Researcher: The surface our binder covers runs across a helix, strands and loops of the target, a DUF2922 domain-containing protein from an unclassified Geomicrobium.

The target sequence is MTENLELRFRNSENRMSTLSIPEPAHTLTAEQLEMTMNTIIEENVFTSSGGDLATIVDARIVTRTVEPLFEATNEQ

The starting binder, an 83-residue minibinder, is SNLDYLIKAVRAIRMAIDVYERGKKKGKSKEEMKKEMKKQFEKDYPDLAKMPKRKSYINDVIDEIVDSDDKVGYLHIPDDDDQ

Predicted structure:
């Protein structure tokens, strides 16, 4: 099981850009996240084919779980 | 992860971009600029430079800034718990 914090923005062409941070603390508040995302926009260090980060969309924790369905065994 | 380290990483990238732009105006080579940007990162952000995954990420970002002549296109920041 792995967790990522996804900070989602709209760029200048109004397309989604997602900044992913692994293993987030679960004590984060909406206020802290919003302030952090605004700072990231203000620093203006990221870009994409759709341009620079422009507006905030949301922040979410995404959990990935792997359920094995098959394992190869070494049998005679 | 800690949001304080995320903000520090973003500010380190801003510093690197600013150093790059000054070196470009002075006509420095790509290798000179990469070296200066990495040296300035270690000087200004020693706490990040002590974290192997963070140091590697910032060094890779510096290389990308110089090689592409553009801002950062990589939006996955690595694990911040190497300490």
């Amino acid at each position: 099981m792995t967790e990522n914090l996804e900070l989602r923005f709209r760029n200048s062409e109004n397309r989604m850009s997602t900044l992913s941070i692994p293993e987030p603390a679960h004590t984060l508040t909406a206020e802290q996240l919003e302030m952090t995302m605004n700072t990231i926009i203000e620093e203006n260090v990221f870009t994409s084919s759709g341009g620079d980060l422009a507006t905030i969309v949301d922040a979410r924790i995404v959990t990935r779980t792997v359920e094995p369905l098959f394992e190869a065994t070494n049998e005679q | 992860s800690n949001l304080d380290y995320l903000i520090k990483a973003v500010r380190a990238i801003r510093m690197a971009i600013d150093v790059y732009e000054r070196g470009k105006k002075k006509g420095k080579s790509k290798e000179e600029m990469k070296k200066e940007m990495k040296k300035q990162f270690e000087k200004d952000y020693p706490d990040l430079a002590k974290m192997p995954k963070r140091k590697s990420y910032i060094n890779d970002v510096i290389d990308e800034i110089v090689d592409s002549d553009d801002k950062v296109g990589y939006l996955h920041i690595p694990d911040d718990d190497d300490q």

Modeller: The binder's first helix lies against the target's helix around T36 and I40, while a binder loop makes backbone hydrogen bonds with target S20, V45 and T47. Every structure and binding effect here is computed, not measured.

Researcher: Take L3F, I17V and D79Y. Binder L3 rests on target L28, Q32, L33 and T36, I17 meets target V45, and D79 grazes target P22 and E23. Does this mutant sacrifice binding strength?

Modeller: Yes, predicted strength drops, so the start remains the running best. F3 trades target Q32 for L5, Y79 only brushes P22, and V17 loses V45, probably being too short. No single mutation can be blamed.

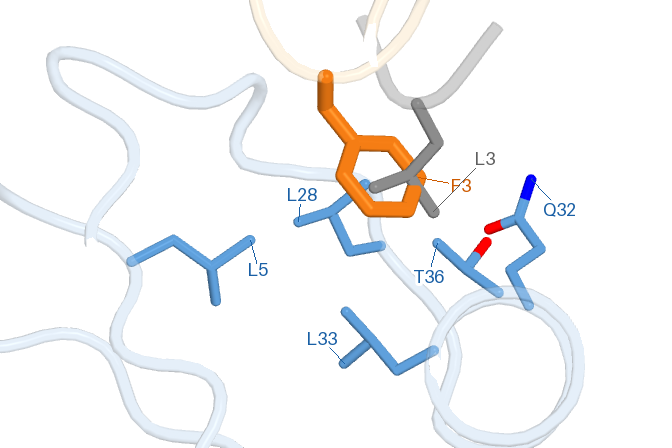
L3F beside target L5, L28, Q32, L33 and T36, with the old side chain gray, the new one orange and target residues blue. In every panel, a dashed line is a polar contact in that particular model; the text follows the consensus of the predictions, so the two can differ.

Researcher: In which direction do V10I, R14K and V72F push binding? V10 touches target I40 and E43, and R14 hydrogen-bonds to the backbone of target E43 and N44. V72 pairs backbones with target V45 and T47 and leans on F46.

Modeller: Sharply downward in the prediction, and the pose shifts. I10 adds target V45 and F46, but K14 swaps its backbone bonds for a salt bridge to E43, and F72 loses hold. Lysine may not reproduce arginine's spread of hydrogen-bond donors.

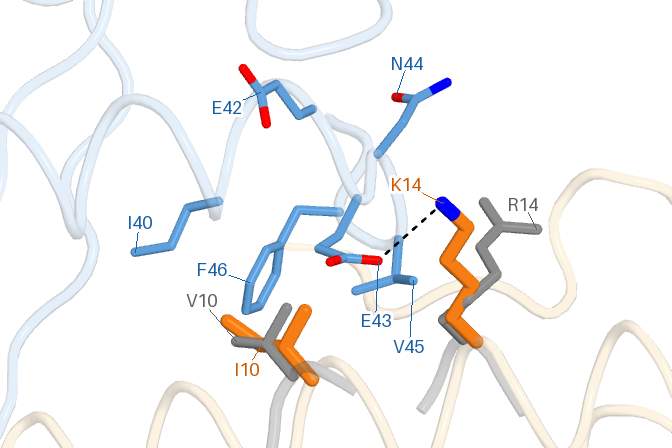
V10I and R14K with target I40 and E43 to F46.

Researcher: Binder K71 hydrogen-bonds to target N44, lies against V45 and T47, and forms a salt bridge with D52. V72 pairs with the same target loop. Do K71D and V72D weaken or strengthen the association?

Modeller: They are predicted to weaken it. Neither aspartate keeps a lasting contact, and the binder repositions. Negative charge probably suits neither acidic target D52 nor hydrophobic F46.

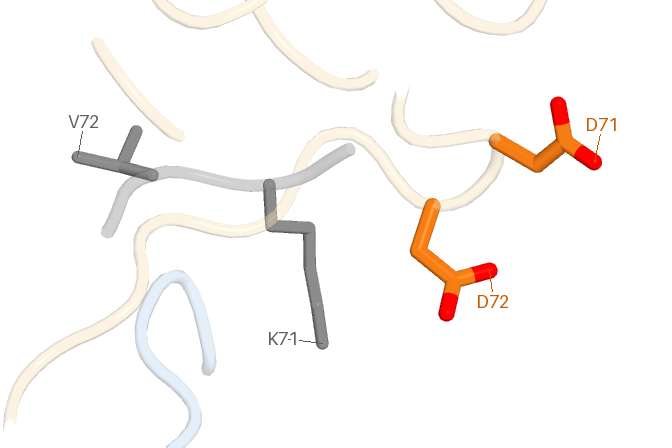
K71D and V72D, with the old binder laid onto the new pose and no target residue near enough to draw.

Researcher: Tell me if N2Q with Y74I compromises binding. Binder N2 has no persistent contact, and Y74 just skims target F46.

Modeller: It doesn't; predicted binding strengthens, and this becomes the running best. Q2 hydrogen-bonds to the backbone of target P22, E23 and A25 and rests on P24, while I74 still only skims F46. Glutamine's extra methylene plausibly brings the amide within reach, though either mutation could contribute.

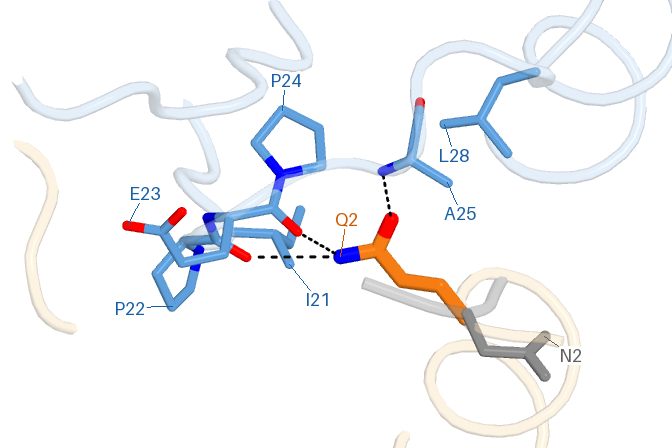
N2Q beside target I21 to A25 and L28.

Researcher: In the binder's first helix, I7 sits on target T36 and I13 on target V45. Do I7L and I13V sacrifice strength?

Modeller: Yes, a great deal of predicted strength. Yet L7 keeps T36 and adds target T39, and V13 keeps V45, so the contacts don't explain the loss.

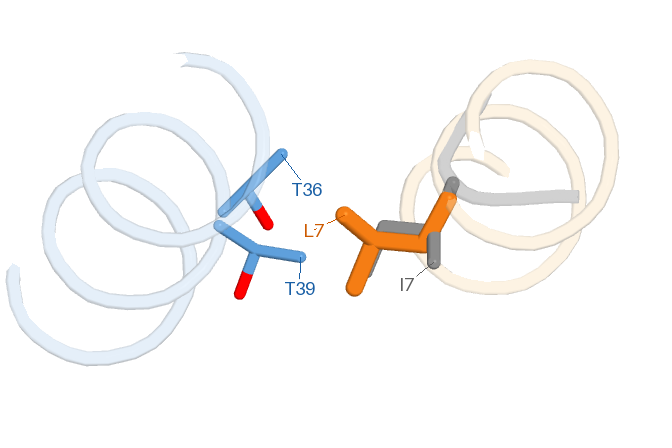
I7L with target T36 and T39.

Researcher: Where do L75G, D79S and D81N push binding? In the running best, none of these binder loop residues holds the target consistently.

Modeller: Upward, by the prediction, and all three carry forward. G75 pairs backbones with target S20, S79 meets P22, and N81 grazes E23. Binder I74 also gains target S17 and T18. Glycine's flexibility may let the loop settle, and shedding negative charge may help near target E23.

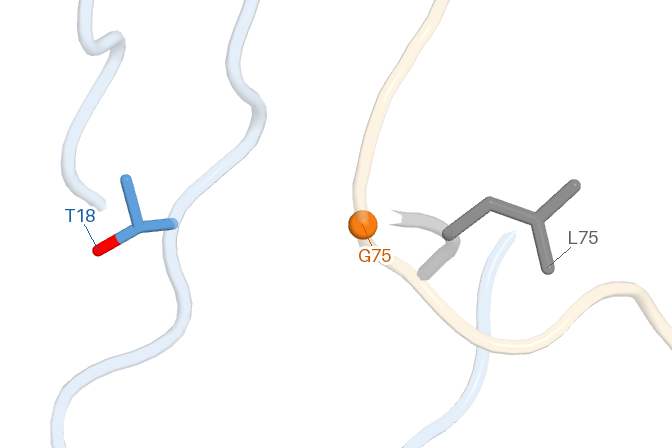
L75G beside target T18.

Researcher: Binder G73 brushes target F46 and T47. I74 now nestles among target S17, T18, L19, F46 and L53 and pairs backbones with T47. Does G73S with I74Y weaken or strengthen the association?

Modeller: It weakens the modelled association. S73 grazes T47, and Y74 keeps S17, F46 and the backbone bond but loses T18, L19 and L53. A flat polar ring probably fits there less well than a branched aliphatic chain.

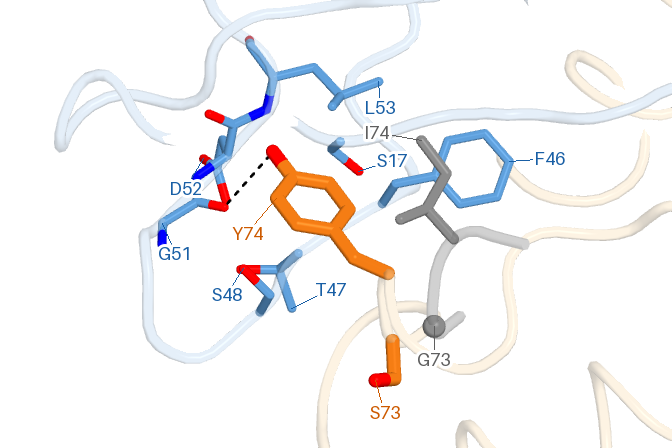
I74Y and G73S with target S17, F46, T47 and L53.

Researcher: Tell me if Q2N with I74Y compromises binding. Q2 bonds to the backbone of target E23 and A25 and touches P24, and I74 sits between the target's strand and F46.

Modeller: Yes, predicted binding is badly compromised. N2 loses its grip, and Y74 merely skims target F46 and T47. Restoring these starting residues apparently loosens two separate anchors.

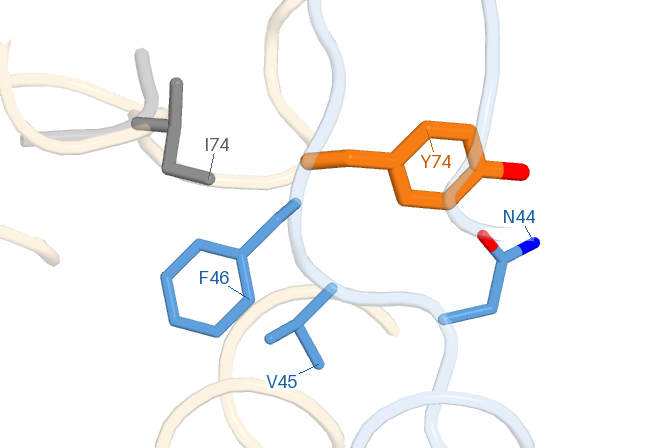
I74Y near target N44, V45 and F46, with the old binder laid onto the new pose.

Researcher: Binder L6 lies on target I21, and Y57, in the binder's fourth helix, grazes target F46. Do L6M and Y57V cost strength?

Modeller: Yes, the predicted cost is large. M6 keeps I21, while V57 makes no lasting contact. Binder I74 also loses target T18 and its bond to T47, so the effect may be indirect, through the loop's position.

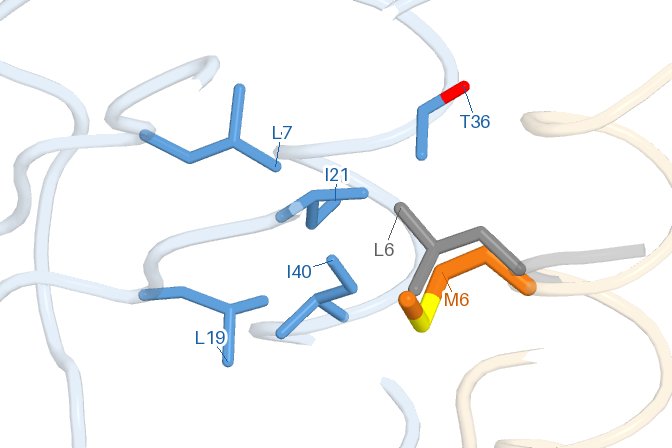
L6M among target L7, L19, I21, T36 and I40.

Researcher: Which way do Y57H and V72P push binding? Y57 lightly touches target F46, while V72 rests on it and pairs backbones with V45 and T47.

Modeller: Far downward in the prediction. H57 loses touch, and P72 only brushes target T47. Proline has no backbone NH to donate, which likely disrupts the pairing, though losing Y57 may matter too.

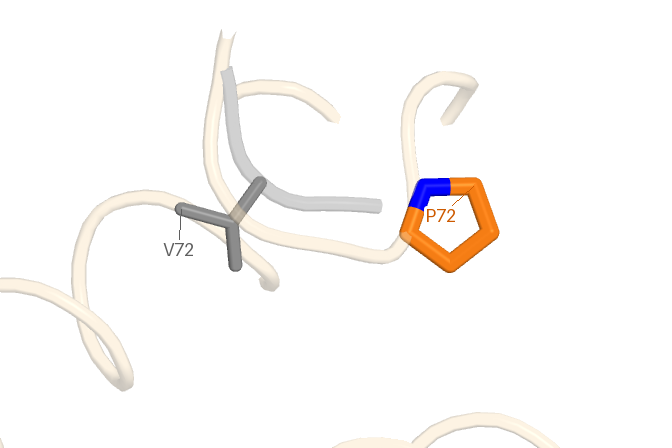
V72P, with the old binder laid onto the new pose and no target residue close enough to draw.

Researcher: K71 links target N44, V45, T47 and D52, and I74 spans target L19, F46 and their neighbours. Does the K71Y, I74Y mutant weaken or strengthen the association?

Modeller: It is predicted to weaken it greatly. Y71 just grazes target T47, Y74 touches F46 and pairs with V45 instead of T47, and binder V72 loses its pairing. Without lysine's salt bridge, the loop may slip out of register.

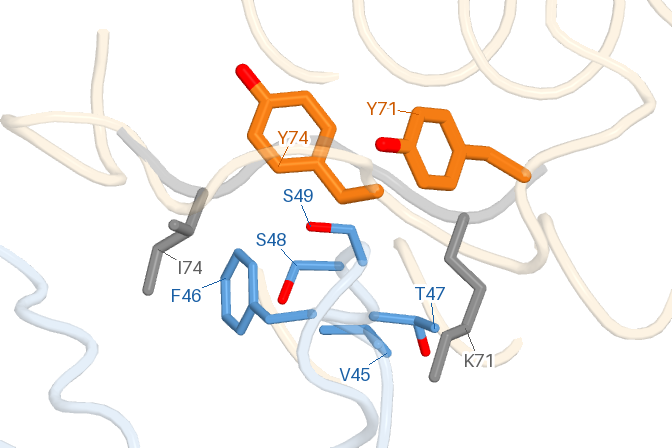
I74Y and K71Y near target V45 to S49, with the old binder laid onto the new pose.

Researcher: Tell me if I13L, R14Q and P78V compromise binding. I13 meets target V45, R14 bonds to the backbone of target E43 and N44, and P78 brushes target P22.

Modeller: Yes, severely, in the prediction. L13 keeps V45, V78 drifts clear, and Q14 touches V45 but makes none of arginine's bonds. Shorter, neutral glutamine may be unable to satisfy the carbonyls at the end of the target's helix.

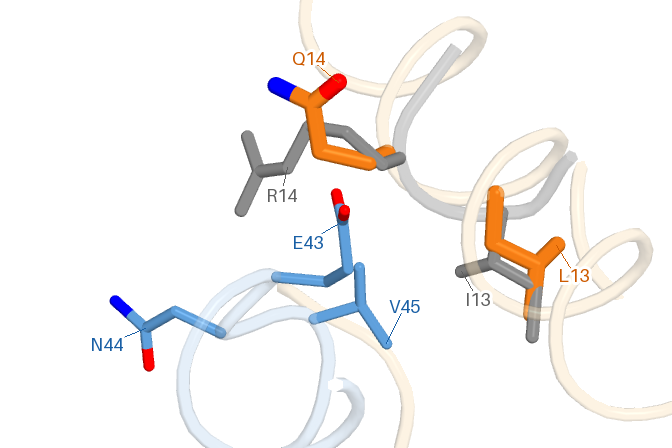
R14Q and I13L with target E43, N44 and V45.

Researcher: Do R14Q, I77V and N81L sacrifice strength? R14 holds that helix end, I77 lies on target L19 and pairs backbones with S20, and N81 grazes target E23.

Modeller: Yes, predicted strength falls steeply. V77 keeps both partners, L81 loses a faint contact, and Q14 again trades hydrogen bonds for touching target V45. Suspicion falls on R14Q, without isolating it.

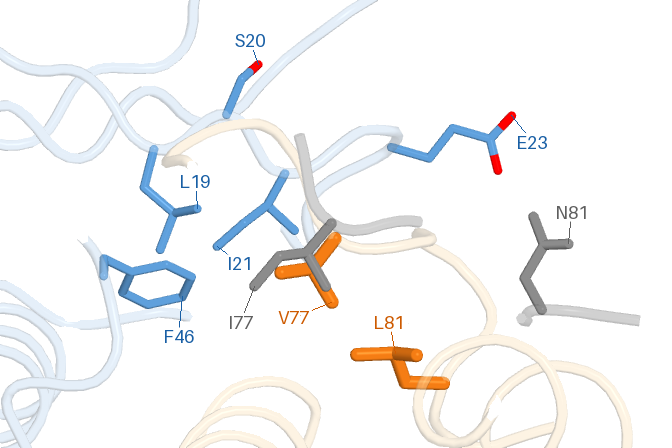
I77V and N81L with target L19, S20, I21, E23 and F46.

Researcher: In which direction does L3R with R14Q push binding? L3 sits among target L28, Q32, L33 and T36, and R14 bonds to target E43 and N44.

Modeller: Steeply downward as predicted, with no reliable placement of the binder, so new contacts can't be read. A charge against the target's leucines is plausibly costly, on top of losing R14.

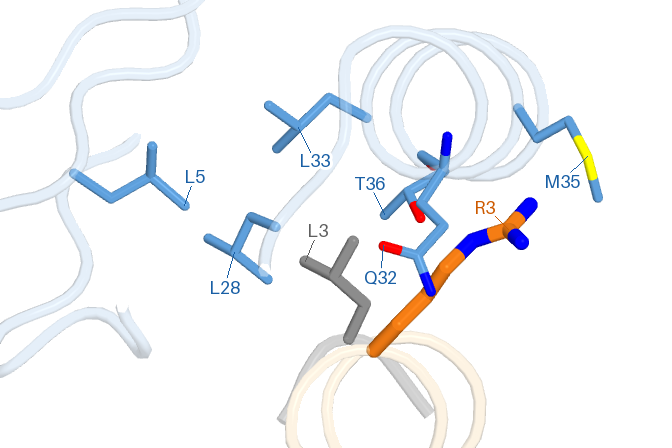
L3R near target L5, L28, Q32, L33 and T36, with the mutant laid onto the earlier design's pose.

Researcher: Q2 holds the target's E23 to A25 loop, K71 engages target N44, V45, T47 and D52, and H76 skims target S20. Do Q2V, K71V and H76N weaken or strengthen the association?

Modeller: They weaken it greatly in the prediction. V2 only brushes target I21, A25 and L28, and N76 still skims S20. V71 touches target F46 and T47, but valine can replace neither lysine's side-chain hydrogen bonds nor its salt bridge, a likely part of the loss.

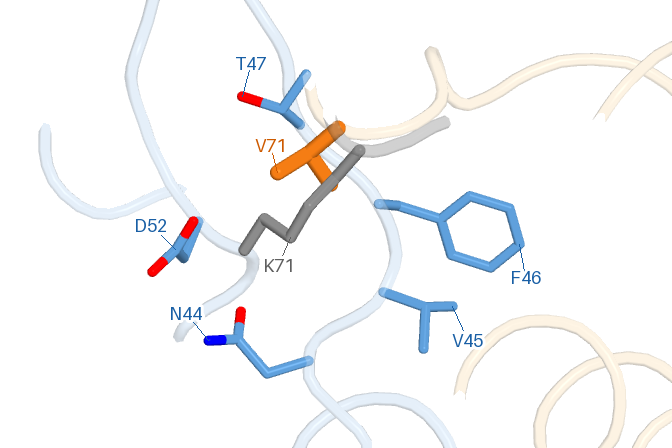
K71V with target N44 to T47 and D52.

Researcher: Tell me if Q2I with I77V compromises binding. Q2 bonds to target E23 and A25, and I77 engages target L19 and S20.

Modeller: No, predicted binding is about intact, and the running best stays. I2 lies against target I21 and E23, while V77 keeps its partners and adds I21. Hydrophobic contact may offset the lost hydrogen bonds.

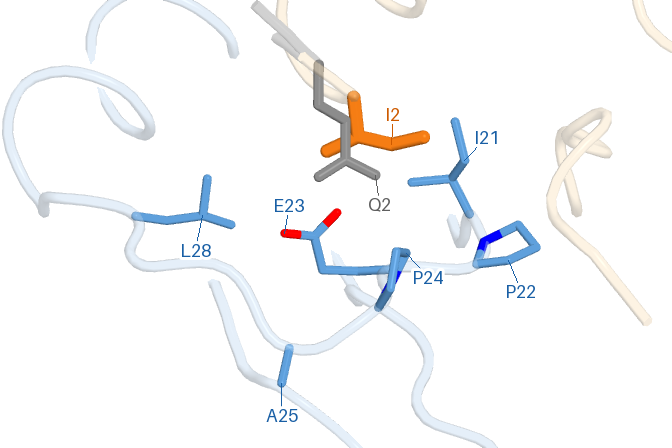
Q2I beside target I21 to A25 and L28.

Researcher: Does I13L with G73K sacrifice strength? I13 touches target V45, and G73 grazes target F46 and T47.

Modeller: No, predicted strength improves, making this the running best. L13 reaches target F46 as well as V45, binder V10 also gains F46, and H76 bonds to the backbone of target S20. K73 still only grazes. Better coverage of F46 may help, or added positive charge against an acidic target. The earlier loss with I13L probably owed more to its companion mutations.

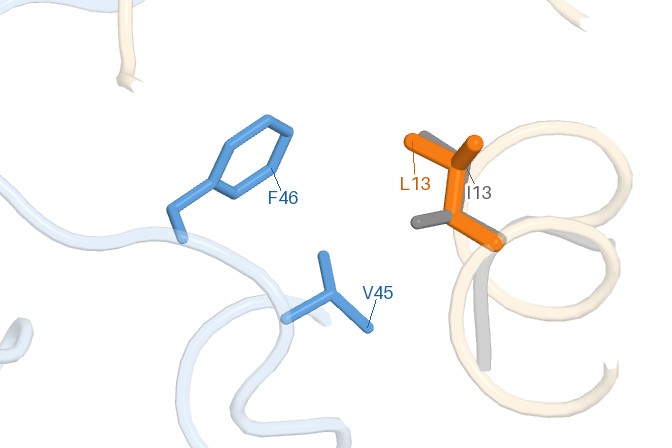
I13L with target V45 and F46.

Researcher: Where do Q2N and K73S push binding? Q2 bonds to the backbone of target P22, E23 and A25 and rests on P24, and K73 brushes target F46 and T47.

Modeller: Downward, as modelled. N2 keeps P24 and the A25 bond but loses P22 and E23, consistent with shorter reach. S73 touches as lightly as lysine, though its missing charge could count.

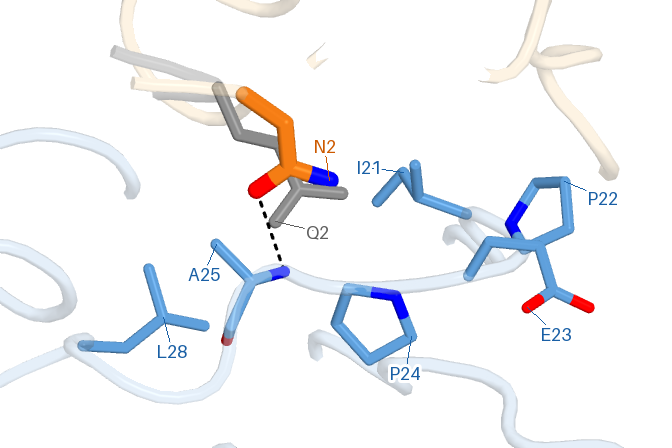
Q2N beside target I21 to A25 and L28.

Researcher: Which design is best overall?

Modeller: The one carrying N2Q, I13L, G73K, Y74I, L75G, D79S and D81N. It is predicted to bind far better than the start, with a confidently modelled interface.

Its sequence is SQLDYLIKAVRALRMAIDVYERGKKKGKSKEEMKKEMKKQFEKDYPDLAKMPKRKSYINDVIDEIVDSDDKVKIGHIPSDNDQ

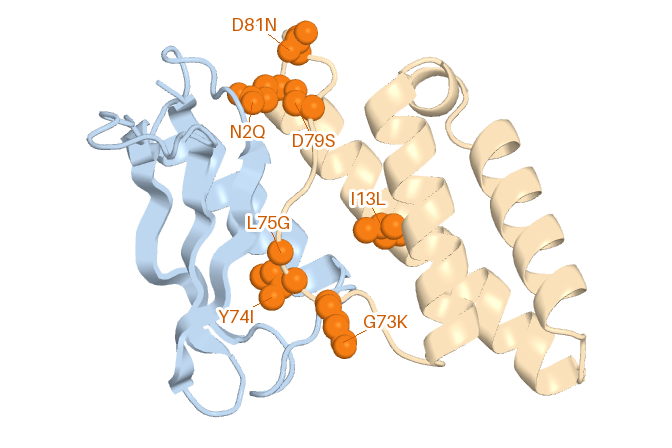
The whole final complex, with the target pale blue, the binder pale orange and side chains that differ from the start as orange spheres.

Researcher: What does this target want from a binder?

Modeller: The predictions favor a helix with aliphatic side chains at binder positions 3, 6, 7, 10, 13 and 17, covering target L28, L33, I21, T36, I40, V45 and F46. Binder R11 pairs with target E43, and R14 holds the backbone at that helix's end. Position 2 suits glutamine, long enough to bond with the target's P22 to A25 backbone, though isoleucine is tolerated alongside I77V.

In the binder's loop, they favor K71 facing target N44 and D52, V72 pairing with V45 and T47, I74 between L19 and F46, and G75 and isoleucine or valine at 77 along S20. Since mutations came in groups, individual preferences are inferences. With that caution, the predictions argue against replacing R14, K71 or Y57, and against arginine at 3, asparagine at 2, tyrosine at 74, and proline, aspartate or phenylalanine at 72.